# Nanobody variants against a sigma-54 factor interaction domain

The target was a bacterial sigma-54 factor interaction domain-containing protein.

Target sequence: MLKLVERVARSNAAVLTTGESGTGKELIARAIHHYSMRCSRAWVDLKCAMPPELLLESELFGYEKGALRGAAATKPGLLELSNTGSVFLDEIGELPPRMQVKLLSLDGEPYYRLGGTRKISVDSRVIAATNADLEKALKEGSFRRDLYHSVAQVEIKVPPLRERTADIAPLQMSAR

Starting nanobody, numbered sequentially along the chain: EVQLVESGGGLVQAGGSLRLSCVASGIDVSFRTMAWYRQPPGNERDWVATIGRGKAVYADSVKGRFTVSRDNAKNTLYLQMNSLEPEDTATYYCWDTRNSIWGQGTLVTVSS

Structure prediction before any mutation:
Amino acid sequence: MLKLVERVARSNAAVLTTGESGTGKELIARAIHHYSMRCSRAWVDLKCAMPPELLLESELFGYEKGALRGAAATKPGLLELSNTGSVFLDEIGELPPRMQVKLLSLDGEPYYRLGGTRKISVDSRVIAATNADLEKALKEGSFRRDLYHSVAQVEIKVPPLRERTADIAPLQMSAR
Amino acid sequence: EVQLVESGGGLVQAGGSLRLSCVASGIDVSFRTMAWYRQPPGNERDWVATIGRGKAVYADSVKGRFTVSRDNAKNTLYLQMNSLEPEDTATYYCWDTRNSIWGQGTLVTVSS
Repeated sequence: MLKLVERVARSNAAVLTTGESGTGKELIARAIHHYSMRCSRAWVDLKCAMPPELLLESELFGYEKGALRGAAATKPGLLELSNTGSVFLDEIGELPPRMQVKLLSLDGEPYYRLGGTRKISVDSRVIAATNADLEKALKEGSFRRDLYHSVAQVEIKVPPLRERTADIAPLQMSAR
Repeated sequence: EVQLVESGGGLVQAGGSLRLSCVASGIDVSFRTMAWYRQPPGNERDWVATIGRGKAVYADSVKGRFTVSRDNAKNTLYLQMNSLEPEDTATYYCWDTRNSIWGQGTLVTVSS
């Protein structure tokens, strides 16, 4: 596991970790950042199952003063905070459809803060996690195929027993 | 269960300083994206500062006066507030961005 993580970490490829329970996937995501060329740079994280959708959108993309009710300050989004570093998107299979479209900007396309007019571009390494069956979600159309290809350039399957024992389980990896 | 408990609020004169604490349980603050928000009386919660691992950003109104830091051994997030102004009067909340969890808040009152 650790040698695989070290090898994957050296690239800037987006990584999707899959498997049961988030504790193992988060540890793998943190290890990817730790062994990367970005290890001393920003790390930010959030769960994509953040209700309501407007909260998730405002956390990721930020907002200008006055863009939302009660927005007394301009708030930079987590993508801005993660620039030149890494962003960890946990439970990515839970993204609402509209947010899946907006997150296509992770490929370096410029975006705007909510209520903003200034283009923002970021260079953030994406590390994502899900316990959802994304193959099923792709077939059903509830998860966009273009977003899947953007976040799953490398896939790592995390075995369920790793976090409870010192035993090393075989790991599966696929490059995209 | 994740819990966040803020403390350190109180009454302070303008120009004074306070340090707020947010003690976490159920999470490890050393790697969490954490934030401070404040809710002035009669208003909505408003963003103050965010800290991820290795970087912090601040609202324009507090830049240079407020500093976020962590003590990983105590699993605690801090907000150091200097040069306080009456406009800083609010209930201050700790926020765990990843889990969308708030603390109970601590009241800061800045008298003129």

All structures and binding outcomes described here were predicted by computation, not measured.

## 1. Candidate F31→N/A59→Y

In the binder, F31 of CDR1 rested against target R30, and A59 of CDR2 grazed target A73. The predicted interaction suffered greatly, and the starting design remained the parent sequence. The variant could not be placed reliably on the target, so its contacts offered no explanation. Either the polar residue at 31 or the added bulk at 59 could have been responsible.

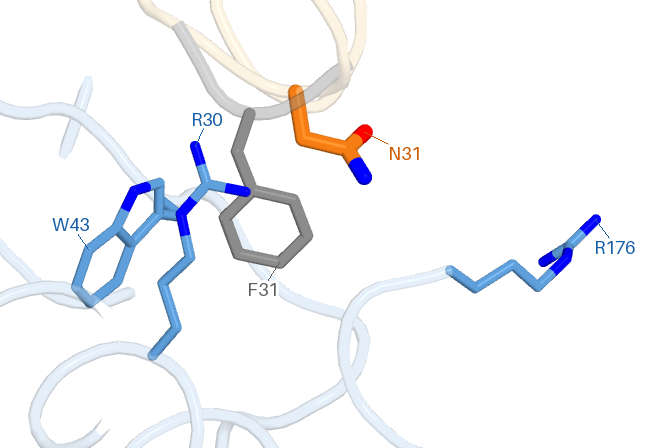
F31→N near target R30, W43 and R176, with the old side chain gray, the new one orange and target residues blue. In every panel, a dashed line is a polar contact in that particular model; a bond that most other predictions lack is treated as absent in the text.

## 2. Candidate R53→S

Binder R53, in CDR2, lay against target W43 and shared a backbone hydrogen bond with it. The edit boosted predicted binding and was carried forward. Serine still touched W43 and hydrogen-bonded to its backbone, although binder R32 lost its salt bridge to target D45. A short, uncharged side chain may fit this strand edge more comfortably than arginine, particularly with target R41 nearby.

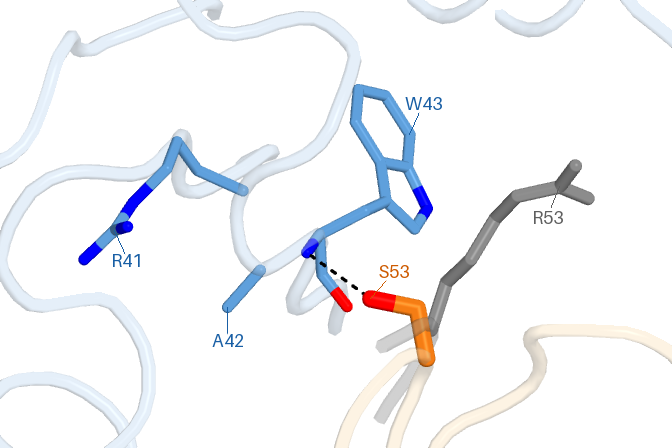
R53→S beside target R41, A42 and W43.

## 3. Candidate D28→S/G54→K

Binder D28, in CDR1, formed a salt bridge with target R176, while G54 in CDR2 had no stable contact. With both edits, the binder was predicted to bind more tightly, and it became the parent sequence. S28 had no lasting partner, K54 lay along target S40 and R41, and binder T50 lost its packing against target L81. The salt bridge was evidently dispensable, but neither edit could be credited separately.

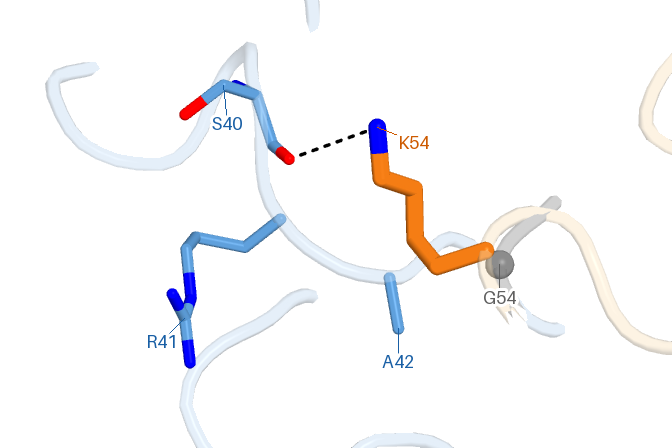
G54→K beside target S40, R41 and A42.

## 4. Candidate V29→I/G52→A/R98→G/S100→A

Binder V29 and G52 made no stable contacts. In CDR3, R98 formed salt bridges with target E26, D45 and D90 and a backbone hydrogen bond with target K47, whose positive charge lay close to its own. Binder S100 touched target M50. The edits made the binder superior to its parent in predicted binding, and all four were kept.

I29 remained free of stable contacts, A52 brushed target W43 and V44, G98 made only faint contacts, and A100 settled against target K47 and M50. Binder R32 gained salt bridges to E26 and D45, and binder T33 a backbone hydrogen bond to D45, while W47 and N99 of the binder lost contacts. Removing R98 may have relieved repulsion and left the acidic patch to R32, although no edit was isolated.

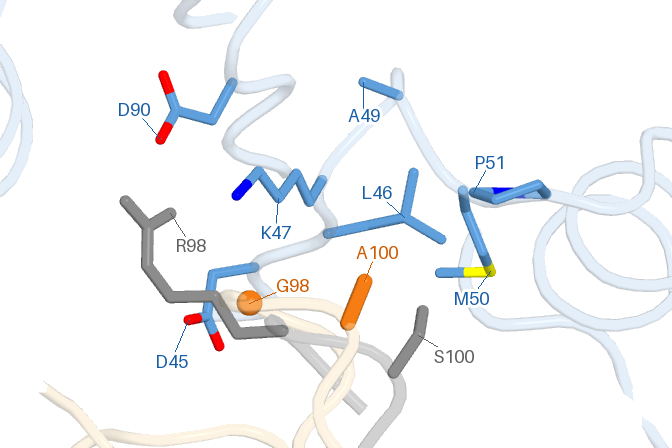
R98→G/S100→A among target D45, K47, M50 and D90.

## 5. Candidate F31→Y/N99→F

Binder F31 now only skimmed target R30, W43 and D45, and N99 in CDR3 skimmed target K47. The modelled interface bound no differently, and the parent was retained. Y31 hydrogen-bonded to target E26 and leaned on R30, while F99 made little contact. Binder K54 and K55 lost some packing, which may have offset any gain.

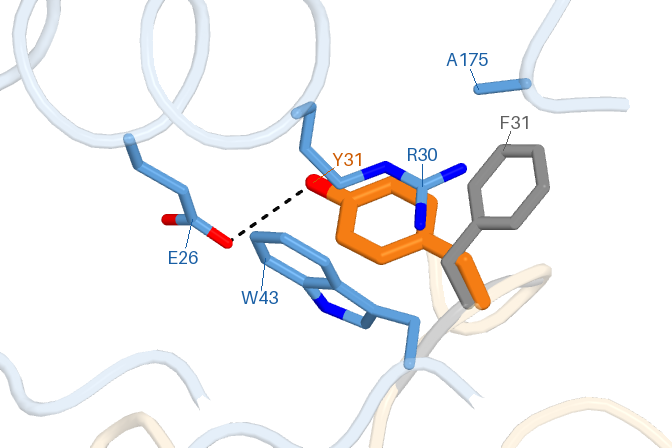
F31→Y near target E26, R30 and W43.

## 6. Candidate K54→Y/T97→Q

Binder K54 lay across target S40, R41 and A42. T97, in CDR3, hydrogen-bonded to the backbones of target D45 and K47 and touched target L78. Predicted binding weakened sharply, and both edits were discarded. Y54 found no stable partner. Q97 kept the K47 bond and reached target L46, E59 and L78, but the D45 bond disappeared, as did the bond from binder W95 to E59. The longer glutamine may have crowded this site, though the tyrosine could also have contributed.

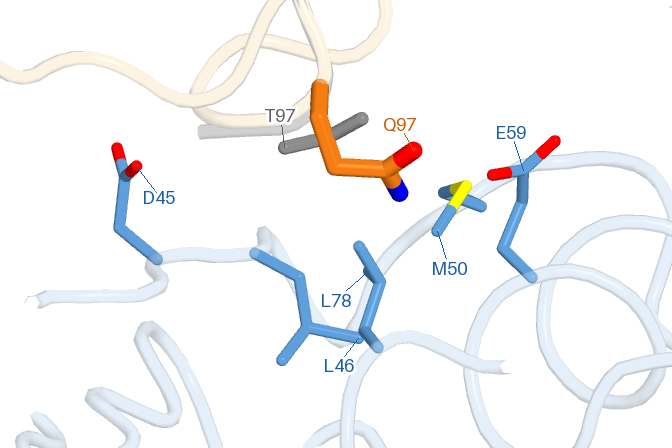
T97→Q among target D45, L46, E59 and L78.

## 7. Candidate N99→S

Binder N99 made only glancing contact with target K47. The computed interaction was unaffected by the edit, and the parent stayed. Serine touched K47 just as lightly, suggesting that this position contributed little.

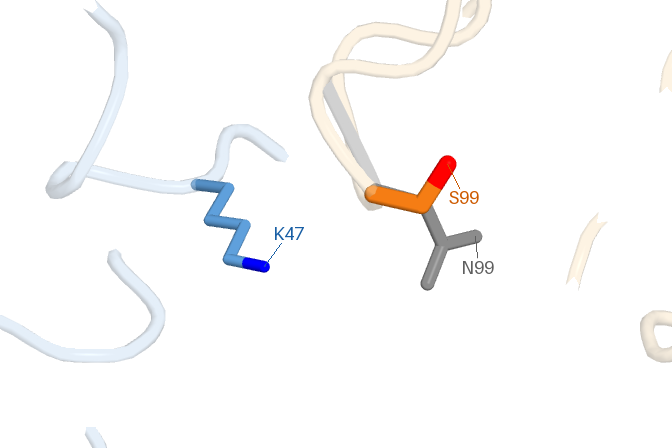
N99→S beside target K47.

## 8. Candidate K55→Y

Binder K55, in CDR2, lay against target L81 and hydrogen-bonded to its backbone. Introduced into the parent, the edit did not appreciably alter predicted binding and was not kept. Tyrosine instead bonded to the backbone of target S40 and covered R41 and A42. Binder K54 lost contacts in that loop, while binder W47 regained target T74. One set of contacts apparently replaced another of similar value.

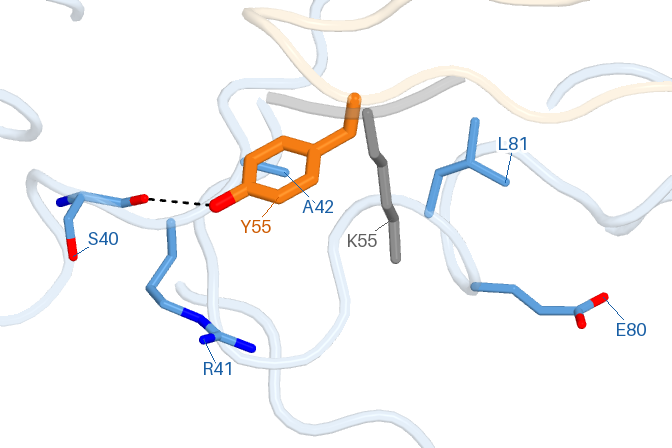
K55→Y with target S40, R41, A42 and L81.

## 9. Candidate R32→K/T33→I/T97→I/N99→D

In CDR1, R32 bridged target E26 and D45, and T33 hydrogen-bonded to both the side chain and backbone of D45. Binder T97 bonded to the same strand, and N99 grazed target K47. With these edits, the binder was predicted to bind far less tightly, and the parent stood.

K32 bridged only D45. I33 touched target V44 and I97 touched target E59 and L78, but neither retained its hydrogen bonds, and binder S53 lost its bond to target W43. K47 gained a salt bridge from D99 and a backbone bond from binder G98. These probably could not compensate for the bonds lost along the strand, since isoleucine lacks threonine's hydroxyl.

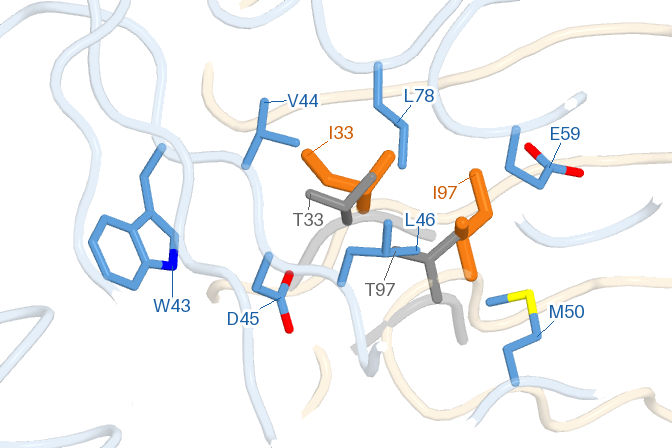
T33→I/T97→I near target V44, D45, E59 and L78.

## 10. Candidate V57→I

Binder V57, in CDR2, sat against target P76 and L81. The edit left the binder on par with its parent in predicted binding and was not adopted. Isoleucine touched the same residues, so this hydrophobic patch seemed to accept an extra carbon without rewarding it.

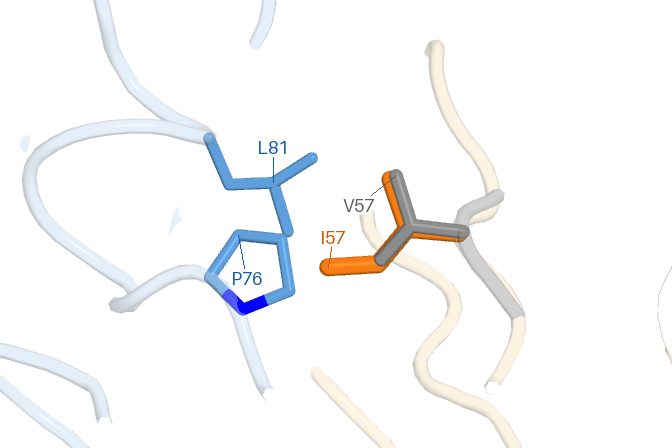
V57→I against target P76 and L81.

## 11. Candidate T50→S/S53→T

In CDR2, T50 lightly touched target L78 and L81, and S53 bonded to the backbone of target W43. The variant's interface was predicted to bind about as well, so the parent remained. S50 grazed target K75, and T53 reproduced the serine's contacts. Binder T97 lost its bond to the target D45 backbone, suggesting that this bond alone was not essential.

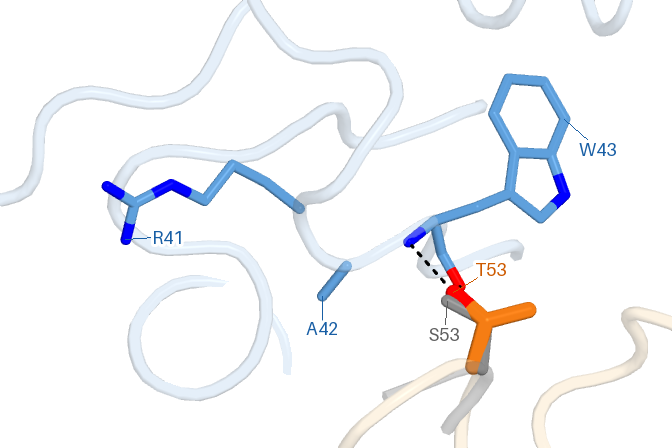
S53→T beside target R41, A42 and W43.

## 12. Candidate K54→G

This edit removed the binder lysine lying across target S40, R41 and A42, restoring the starting residue. Predicted binding held steady, and the parent kept its lysine. Glycine made no stable contact, and binder K55 lost its packing against target L81. K54 therefore seemed to add little here, which pointed toward D28→S in candidate 3 and T97→Q in candidate 6 without proving either.

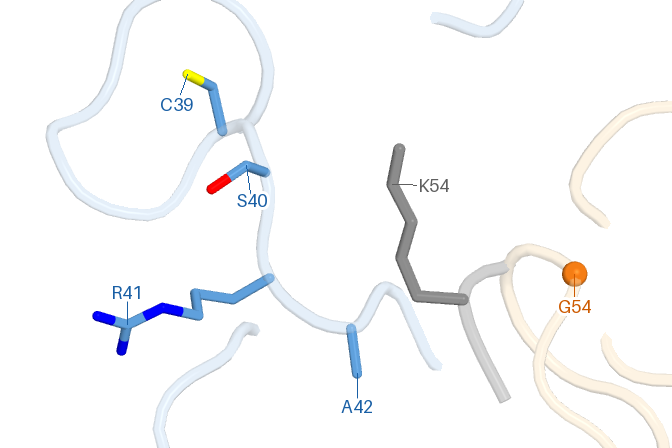
K54→G beside target C39, S40, R41 and A42.

## 13. Candidate F31→W

Binder F31 made slight contact with target R30, W43 and D45. The predicted interaction was essentially unaffected, and the edit was set aside. Tryptophan lay more fully against target E26, R30 and W43, and binder W47 regained target T74. More aromatic surface at this position apparently brought no advantage.

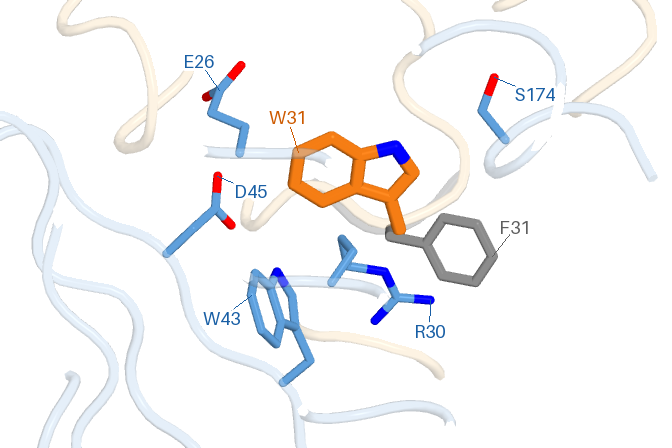
F31→W near target E26, R30, W43 and D45.

## 14. Candidate F31→I/S53→N/T97→S/A100→R

In the parent, F31 grazed target R30, S53 bonded to target W43, T97 bonded to target D45 and K47, and A100 touched target K47 and M50. Together, the edits severely impaired predicted binding and were dropped.

I31 rested on R30 and W43, while N53 shifted its bonds to the backbones of target C39 and R41. S97 lost both strand bonds, and R100 touched only M50. Binder W95 lost its contact with M50, and binder R32 approached the like-charged R30. Despite new hydrogen bonds from binder T33 and Y37, a loosened CDR3 was a plausible cause, though no single edit could be blamed.

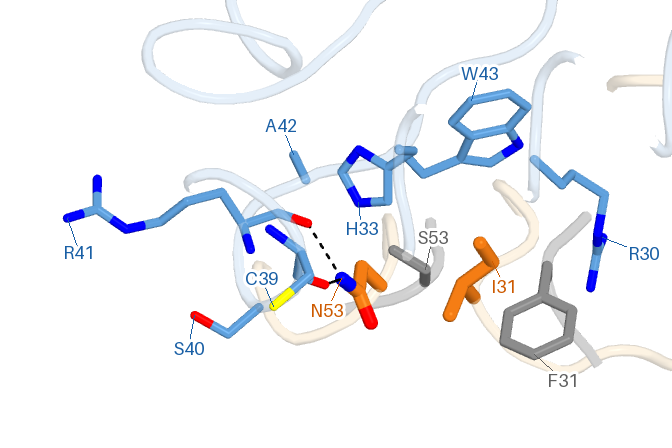
F31→I/S53→N near target R30, C39, R41 and W43.

## 15. Candidate S53→V/N99→L

Binder S53 touched target W43 and bonded to its backbone, while N99 brushed target K47. The edited binder was predicted to bind just as tightly, and the parent was unchanged. V53 stayed against W43 without the hydrogen bond, L99 remained marginal, and binder K54 lost some packing. Compact size may thus matter more than a hydroxyl at position 53.

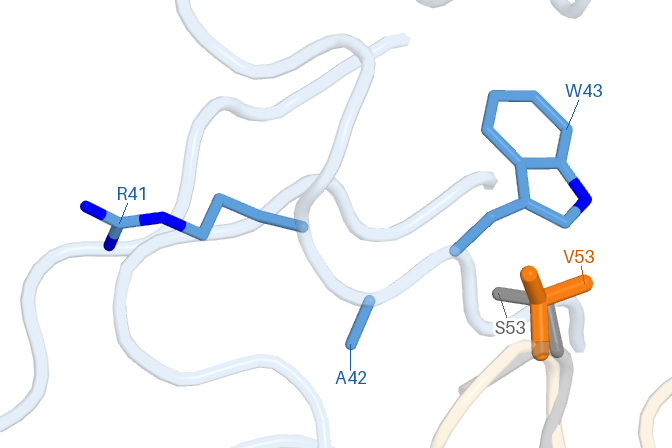
S53→V beside target R41, A42 and W43.

## 16. Candidate F31→L

Binder F31 lay loosely by target R30, W43 and D45. With leucine, the binder was on par with its parent in predicted binding, and the edit was not retained. L31 made the same faint contacts, although binder R32 moved near R30 and binder K55 lost its packing against target L81. An aromatic ring appeared unnecessary.

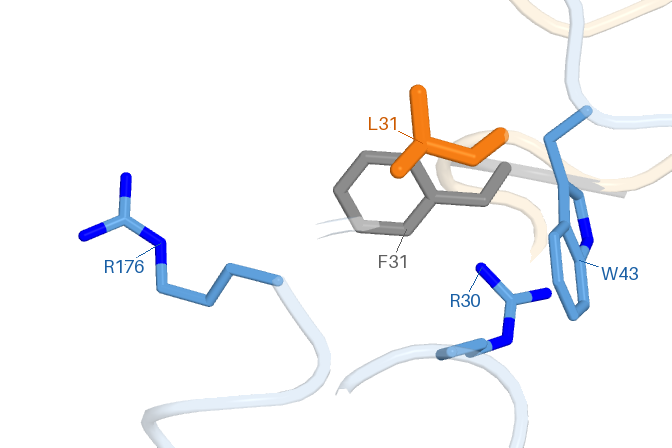
F31→L near target R30, W43 and R176.

## What the predictions favored

The best design was candidate 4, which carried D28→S/V29→I/G52→A/R53→S/G54→K/R98→G/S100→A. It was predicted to bind far better than the starting nanobody, with a confidently modelled interface.

Final sequence: EVQLVESGGGLVQAGGSLRLSCVASGISISFRTMAWYRQPPGNERDWVATIASKKAVYADSVKGRFTVSRDNAKNTLYLQMNSLEPEDTATYYCWDTGNAIWGQGTLVTVSS

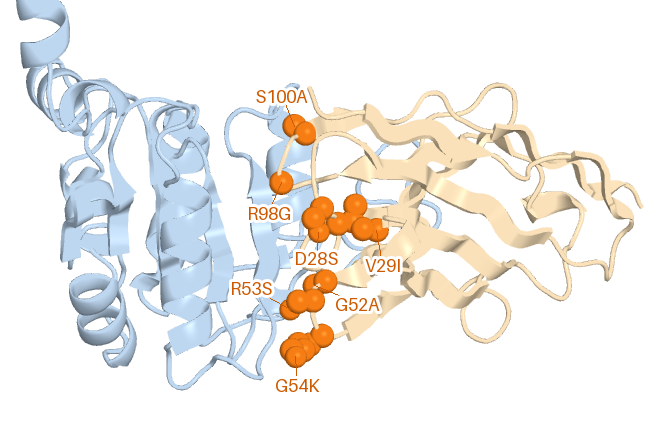
The final complex, with the target pale blue, the binder pale orange and side chains that differ from the start as orange spheres.

The predictions favored a binder hydrogen-bonded along the target strand from W43 to K47. This involved threonines at binder positions 33 and 97, a compact residue at 53, and arginine at 32 bridging target E26 and D45. Glycine at 98 and alanine at 100 suited the region around target K47 and M50. Binder W95 covered target M50 and L55, and valine or isoleucine at 57 covered target P76 and L81. Framework residues Y37, E44, D46 and W47 contacted target E59 and the loop from R69 to P76, but were never edited.

Binder positions 54, 55 and 99 tolerated some substitutions without predicted gain, and position 31 accepted aromatic residues or leucine. The predictions argued against arginine at 53 and, less directly, at 98, and against combining N31 with Y59. Every candidate that replaced T97 fared far worse, although always alongside other edits, so the predictions favored leaving that threonine and the R32–T33 pair intact.